The target is a DUF402 domain-containing protein from Actinomycetes.

Target sequence: MGWTSGDTVLYRYGHLGEPRFVNTCRVLADDADGLALWIAPGSPQIESVLPDGRHLRSLPLAQRFEAQRVRRPTRWRGPGIVRLVPPDAEWSIWWFYAAEGGFEGWYGNLESPQVRWEADGLRGVDSADRALDVWILPDGTSSWKDEDEFAILTGRPGWWTAEQVPAIRAAGEHLRRLAAAGAAPFDGRFTDFRPDPSWPAPVLPEGWDRPHLATP

Starting nanobody, numbered sequentially along the chain: EVQLVESGGGLVRAGGSLRLSCAASLREKIDPGLRLGWFRQDPGKEREFVAAIGYVTGSPSYPDSVKGRFTISKDNARNAVYLQMNNLKPEDTAVYYCAVWSIGIKEGPDLYYWGQGTQVTVSS

Every structure and outcome here is computed; none comes from measurement.

The first design makes the replacement G104L in the binder's CDR3, where the glycine only grazes target W76. The variant is predicted to bind about as well as the starting nanobody, which remains the parent. Leucine gets no better hold on W76, and binder I105 loses contact with target W135. The added bulk seems to find nothing to fill.

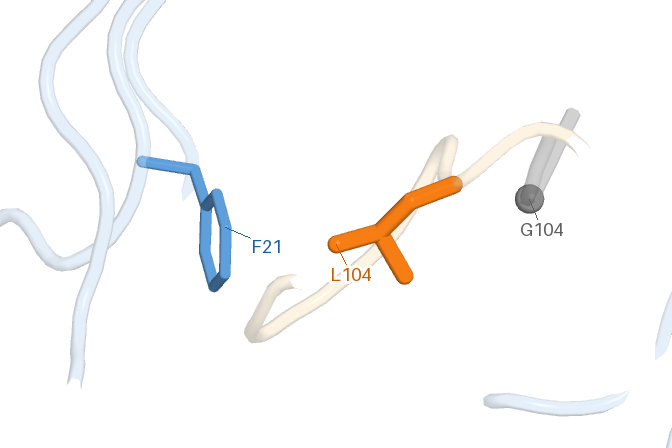
G104L near target F21, with the old binder laid onto the new pose, the old residue gray, the new one orange and target residues blue. Here and below, any dashes link polar atoms that lie close in one sampled model; a bond that most other predictions lack is treated as absent in the text.

T57L/G108V alters two loops. In CDR2, T57 lightly touches target E104 and L137, while G108 in CDR3 brushes target W76. Predicted affinity is reduced. The variant has no reliable pose, so its contacts cannot be read. Losing a hydroxyl near an acid or crowding CDR3 could be responsible, but the pair does not separate these possibilities.

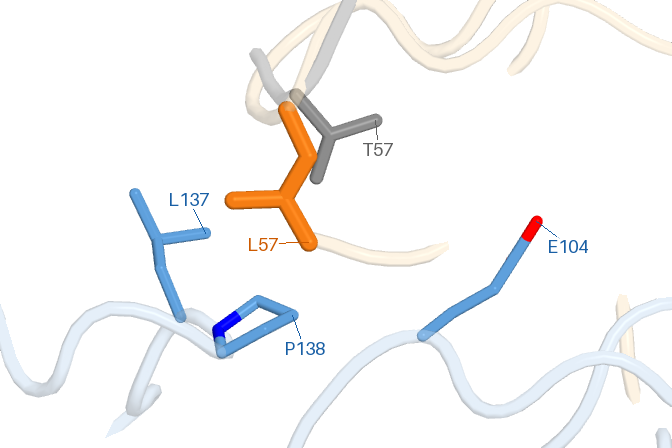
T57L with target E104, L137 and P138, the variant laid onto the parent's pose.

P32R/I103T replaces a CDR1 proline resting on target W135 and L137, and a CDR3 isoleucine resting on target P79 and F96. Binding is expected to decrease relative to the parent. The model cannot place this variant with confidence. Both replacements bring polar groups to nonpolar contacts, so either could be costly.

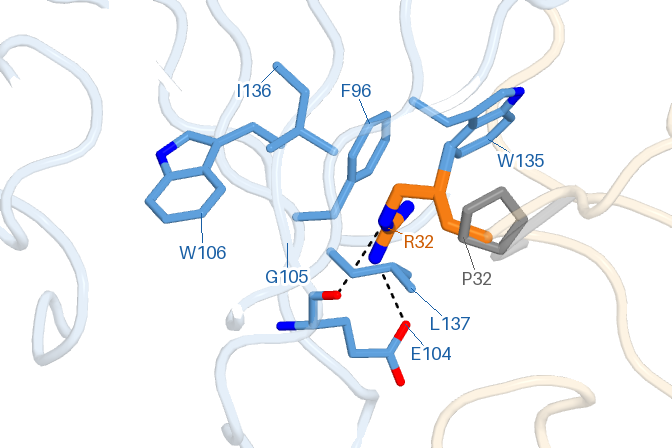
P32R among target F96, E104, W135 and L137.

I103K changes only the isoleucine that lies against target P79 and F96. The result is a predicted decline in binding, again without a dependable pose. Lysine probably suits this spot poorly because its charge would have to shed water beside nonpolar rings, with target R77 nearby.

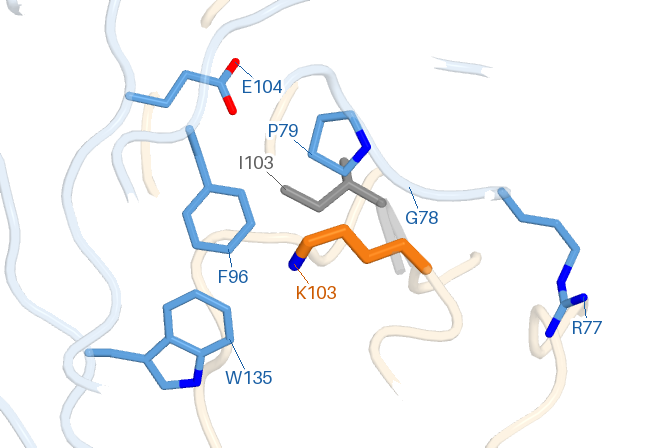
I103K with target R77, G78, P79 and F96.

S61R replaces a CDR2 serine that has no consistent contact with the target. The prediction flags a loss of affinity, and the parent stays. No well-defined pose emerges, and the contacts do not explain the result. A position outside the interface is not necessarily free to change.

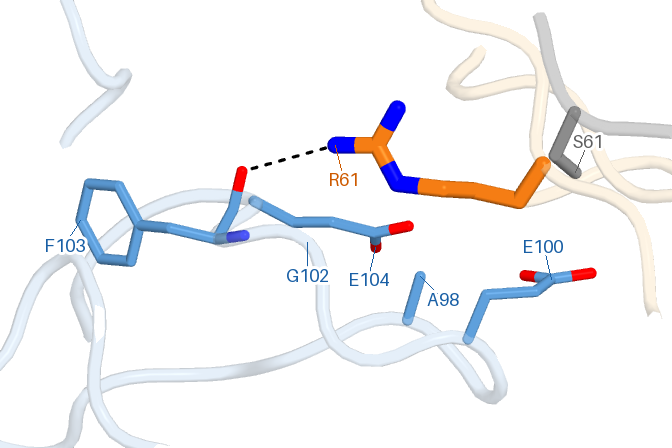
S61R with target A98, E100, G102, F103 and E104.

G33N adds a side chain in CDR1, where the glycine just reaches target W135. This variant is predicted to bind far better and becomes the parent. N33 packs against target F96 and W135, suggesting that it fills a space glycine left empty.

The pose also shifts. Binder P32 gains target E104, and binder I103 moves from target P79 toward W76 and R77. Binder R35 gives up its salt bridge to target E104, and binder P109 leaves target R77. The benefit may come from this reseating as well as from asparagine itself.

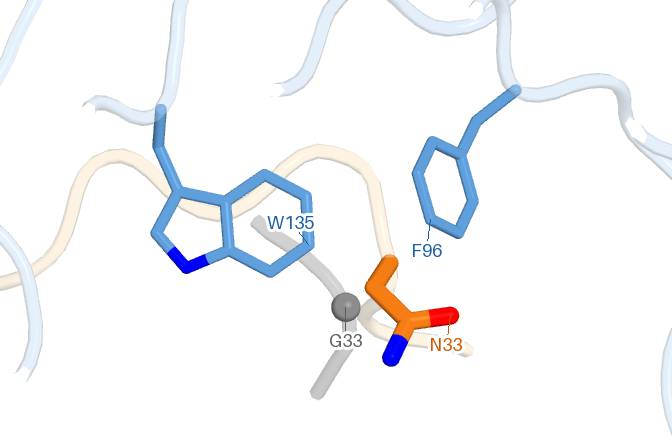
G33N beside target F96 and W135.

D31E/D110L replaces two aspartates: D31 in CDR1 packs on target W135, and D110 in CDR3 forms a salt bridge with target R77. Predicted affinity is greatly reduced. In a shifted pose, E31 lies near the like-charged target D146, while L110 rests on target R57 and cannot replace the ionic pair. Binder I30 also loses target L137 and S143. Repulsion and the broken bridge are both plausible causes, and a new bridge from binder E107 to target R57 does not compensate.

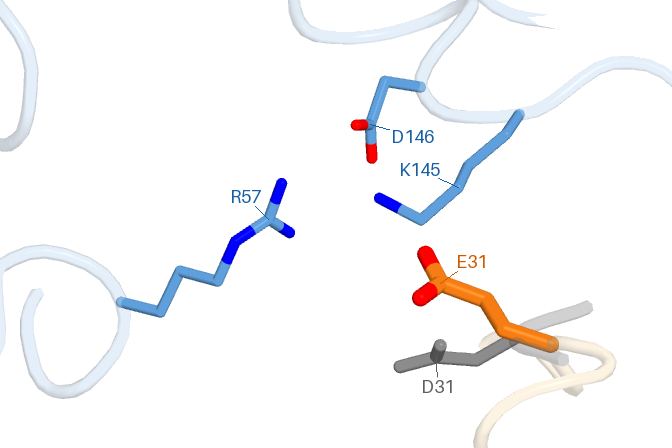
D31E with target R57, K145 and D146, the old binder laid onto the new pose.

P109L replaces a CDR3 proline that, in this parent, sits against target H55 and R57. Binding is expected to fall sharply, and the pose becomes uncertain. Proline restricts the backbone as well as providing a compact contact surface, so leucine may remove a constraint that shapes the loop.

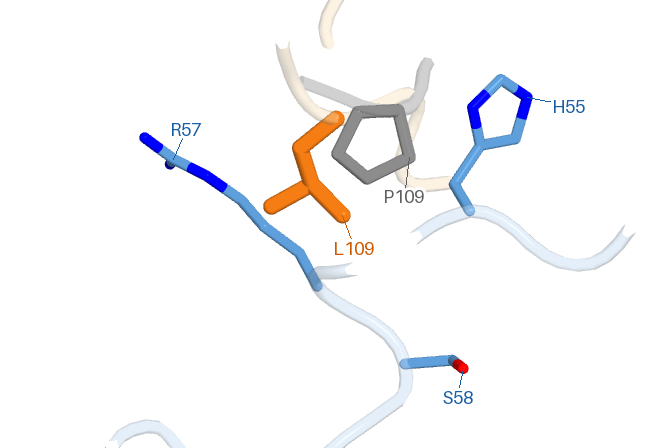
P109L near target H55, R57 and S58.

I103F puts an aromatic ring in place of the isoleucine now touching target W76, R77 and G78. It brings a predicted improvement in binding and joins G33N in the parent. F103 keeps those contacts and also reaches target P79. A broad, uncharged ring probably covers this stretch better than isoleucine, without the cost of burying lysine's charge.

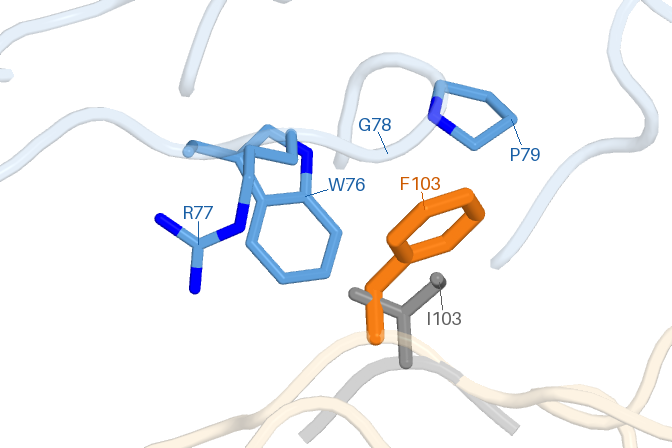
I103F against target W76, R77, G78 and P79.

P32I/P109L replaces two prolines, P32 against target E104, G105 and W135, and P109 against target H55 and R57. The model flags a large loss of affinity. The pose shifts, with I32 losing target E104 and L109 trading target H55 for L56. Binder N33 also comes off target W135. Salt bridges form from binder K29, D31 and R35 to target D148, K145 and E104, respectively, but apparently cannot make up for the disturbed packing.

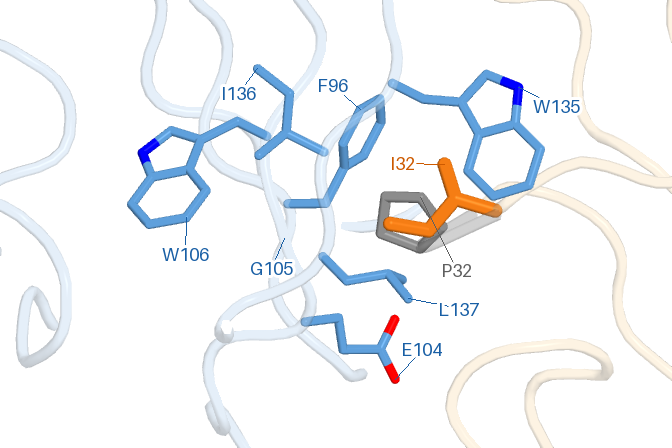
P32I with target F96, E104, G105, W135 and L137.

Y55H/D110Y changes a CDR2 tyrosine that skims target E104, along with the aspartate that packs and pairs with target R77. The variant is predicted to bind far worse than the parent. Binder H55 makes no lasting contact, and Y110 only brushes target R57 and K145. Backbone hydrogen bonds are also lost, between binder V56 and target E104 and between binder R35 and target Y97. Both designs that remove D110 fare badly, which suggests its charge matters, although neither isolates it.

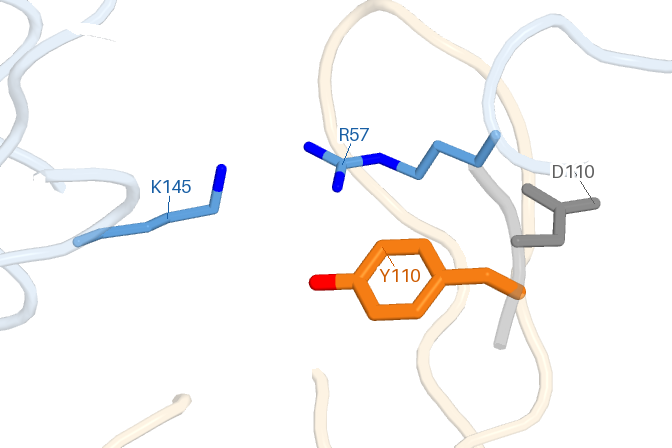
D110Y near target R57 and K145, with the old binder laid onto the new pose.

P109L is now tried alone in the parent carrying F103, where the proline still meets target H55 and R57. Predicted affinity is severely reduced, and no trustworthy pose is found. The better fit at position 103 evidently does not relieve the need for this proline.

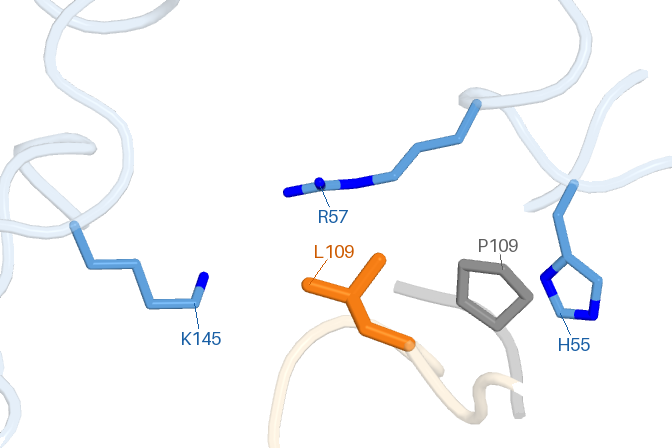
P109L with target H55, R57 and K145, the variant laid onto the parent's pose.

P32I alone replaces the proline lying on target E104, G105 and W135. Binding is expected to decrease, though less than when P109L accompanied it. I32 keeps target G105 and W135 but loses E104. Binder I30 leaves target L137, and binder R35 abandons target P79 and Y97 for a salt bridge with E104. Since isoleucine is also nonpolar, proline's shape and rigidity are probably what keep the neighboring CDR1 residues in place.

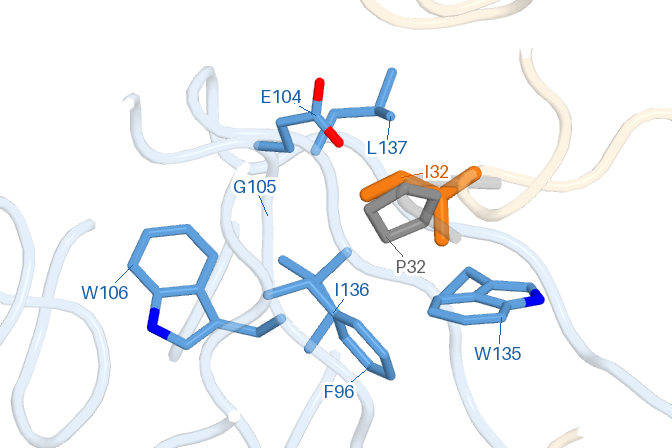
P32I amid target E104, G105, W106 and W135.

S59T/G108N enlarges two residues with only glancing contacts, S59 in CDR2 with target A98 and G108 in CDR3 with target R57. The pair gives a predicted improvement in binding, and both replacements enter the parent. T59 packs on target G102, while N108 lies against target R57 and hydrogen bonds to it.

Elsewhere, binder P32 gains target L137, binder R35 gains target A98, and the backbone of binder Y55 hydrogen bonds to target E104. Modest polar side chains seem to close gaps in both loops, but the credit cannot be divided between them.

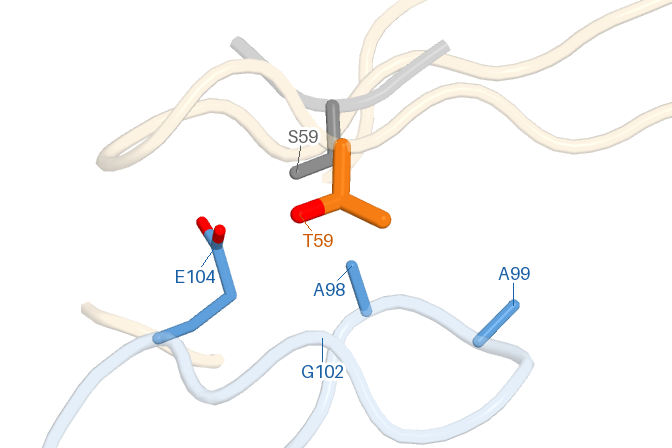
S59T with target A98, A99, G102 and E104.

T59V swaps the hydroxyl for a methyl group on the threonine touching target G102. The prediction points to a loss of affinity. V59 leaves G102 and only grazes target E100, and the contacts just gained by binder P32, R35 and Y55 disappear. Valine and threonine are nearly the same shape, so the hydroxyl probably helps seat CDR2, even though no hydrogen bond from it to the target is seen.

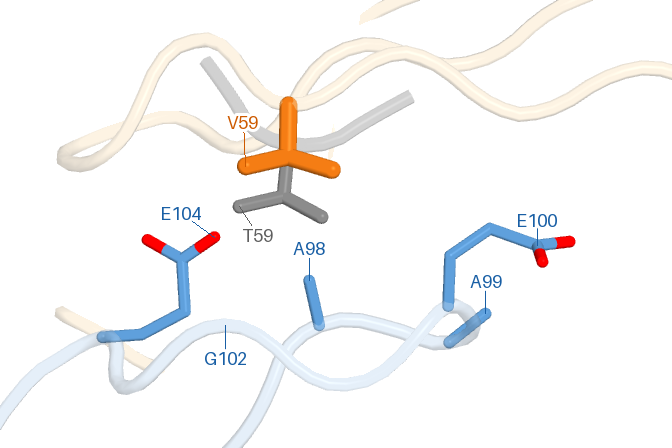
T59V near target A98, E100, G102 and E104.

K29P replaces a CDR1 lysine that packs on target S143 and hydrogen bonds to the backbone of target W144. The variant is predicted to bind about the same, so the parent keeps K29. Proline retains the S143 contact without the hydrogen bond. Binder K106 gains target Y13, while binder D110 loses its packing on target R77. The lysine's bond may be worth little, or these small changes may cancel.

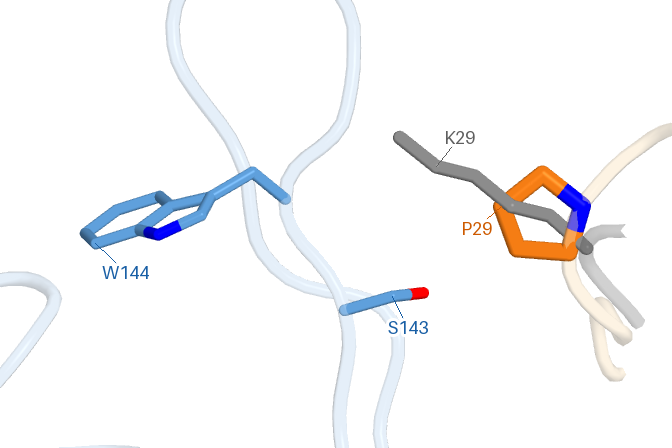
K29P beside target S143 and W144.

R35K/I105P changes CDR1 and CDR3 together. R35 packs on target P79 and A98 and hydrogen bonds to the backbone of target Y97, while I105 sits among target W76, W94, F96, Y107 and W135. Predicted affinity is much reduced. The pose shifts, K35 pairs with target E104 in place of arginine's contacts, and P105 loses target W76. The backbones of binder Y55, V56 and T57 all lose their hydrogen bonds to target E104. Lysine may draw that acid away from CDR2, or proline may fit the aromatic pocket less well.

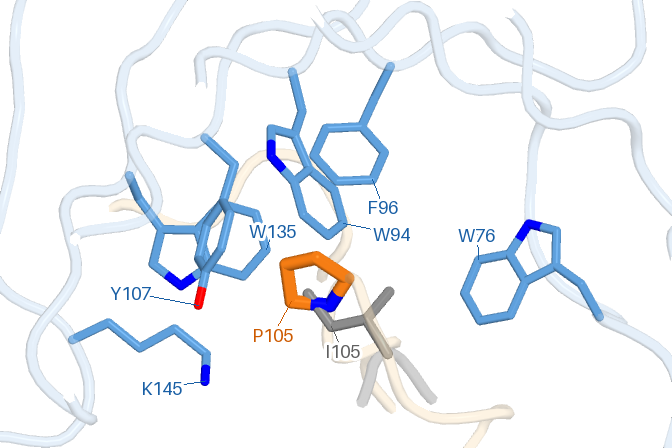
I105P among target W76, W94, F96, Y107 and W135.

G54N/P109L replaces a CDR2 glycine that lightly touches target A98 and E104, together with the proline on target H55 and R57. Binding is expected to drop steeply relative to the parent. N54 hydrogen bonds to target E104 and binder R35 forms a salt bridge with it, but L109 loses target R57 and binder P32 loses target E104, G105 and L137. P109L alone was enough for a large predicted loss in earlier parents, so little can be concluded about G54N.

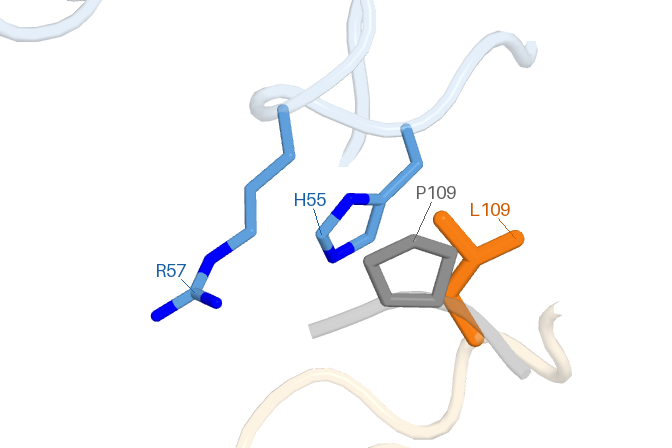
P109L next to target H55 and R57.

The best design overall is G33N/S59T/I103F/G108N, which has a confidently modelled interface and is predicted to bind far better than the starting nanobody.

Final sequence: EVQLVESGGGLVRAGGSLRLSCAASLREKIDPNLRLGWFRQDPGKEREFVAAIGYVTGTPSYPDSVKGRFTISKDNARNAVYLQMNNLKPEDTAVYYCAVWSFGIKENPDLYYWGQGTQVTVSS

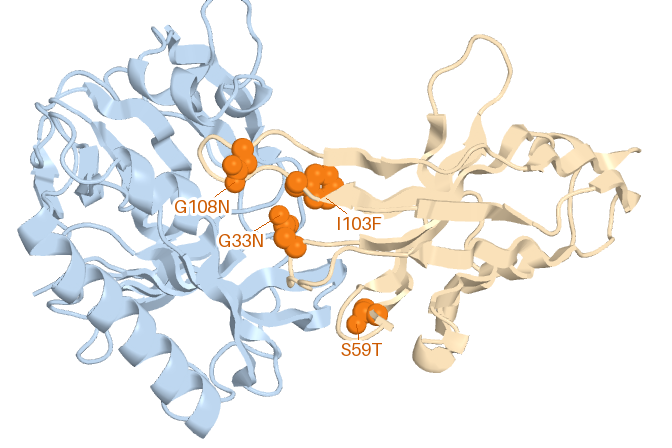
The whole final complex, with the target pale blue, the binder pale orange and the side chains that differ from the start as orange spheres.

The predictions favor a binder that fits closely against the target's aromatic surface. Binder N33 covers target F96 and W135, an aromatic ring at binder position 103 spans target W76 to P79, and the nonpolar binder I105 occupies the pocket that includes target W94 and Y107. Prolines are preferred at binder positions 32 and 109, probably for loop shape as much as for contact.

Around this core, the models favor well-placed polar groups. Binder K106, never varied here, pairs with target D129 and D133, and binder D110 pairs with target R77. Binder N108 meets target R57, and threonine is preferred to valine at binder position 59. Binder residues 55 to 57 hold target E104 through hydrogen bonds, while binder R35 reaches the backbone of target Y97.

The predictions argue against replacing either proline, putting lysine at binder position 103 or arginine at 61, and, less certainly, removing the acid at 110. They also give no reason to chase new salt bridges: one between binder position 35 and target E104 recurs in designs predicted to bind worse, each of which gives up other contacts.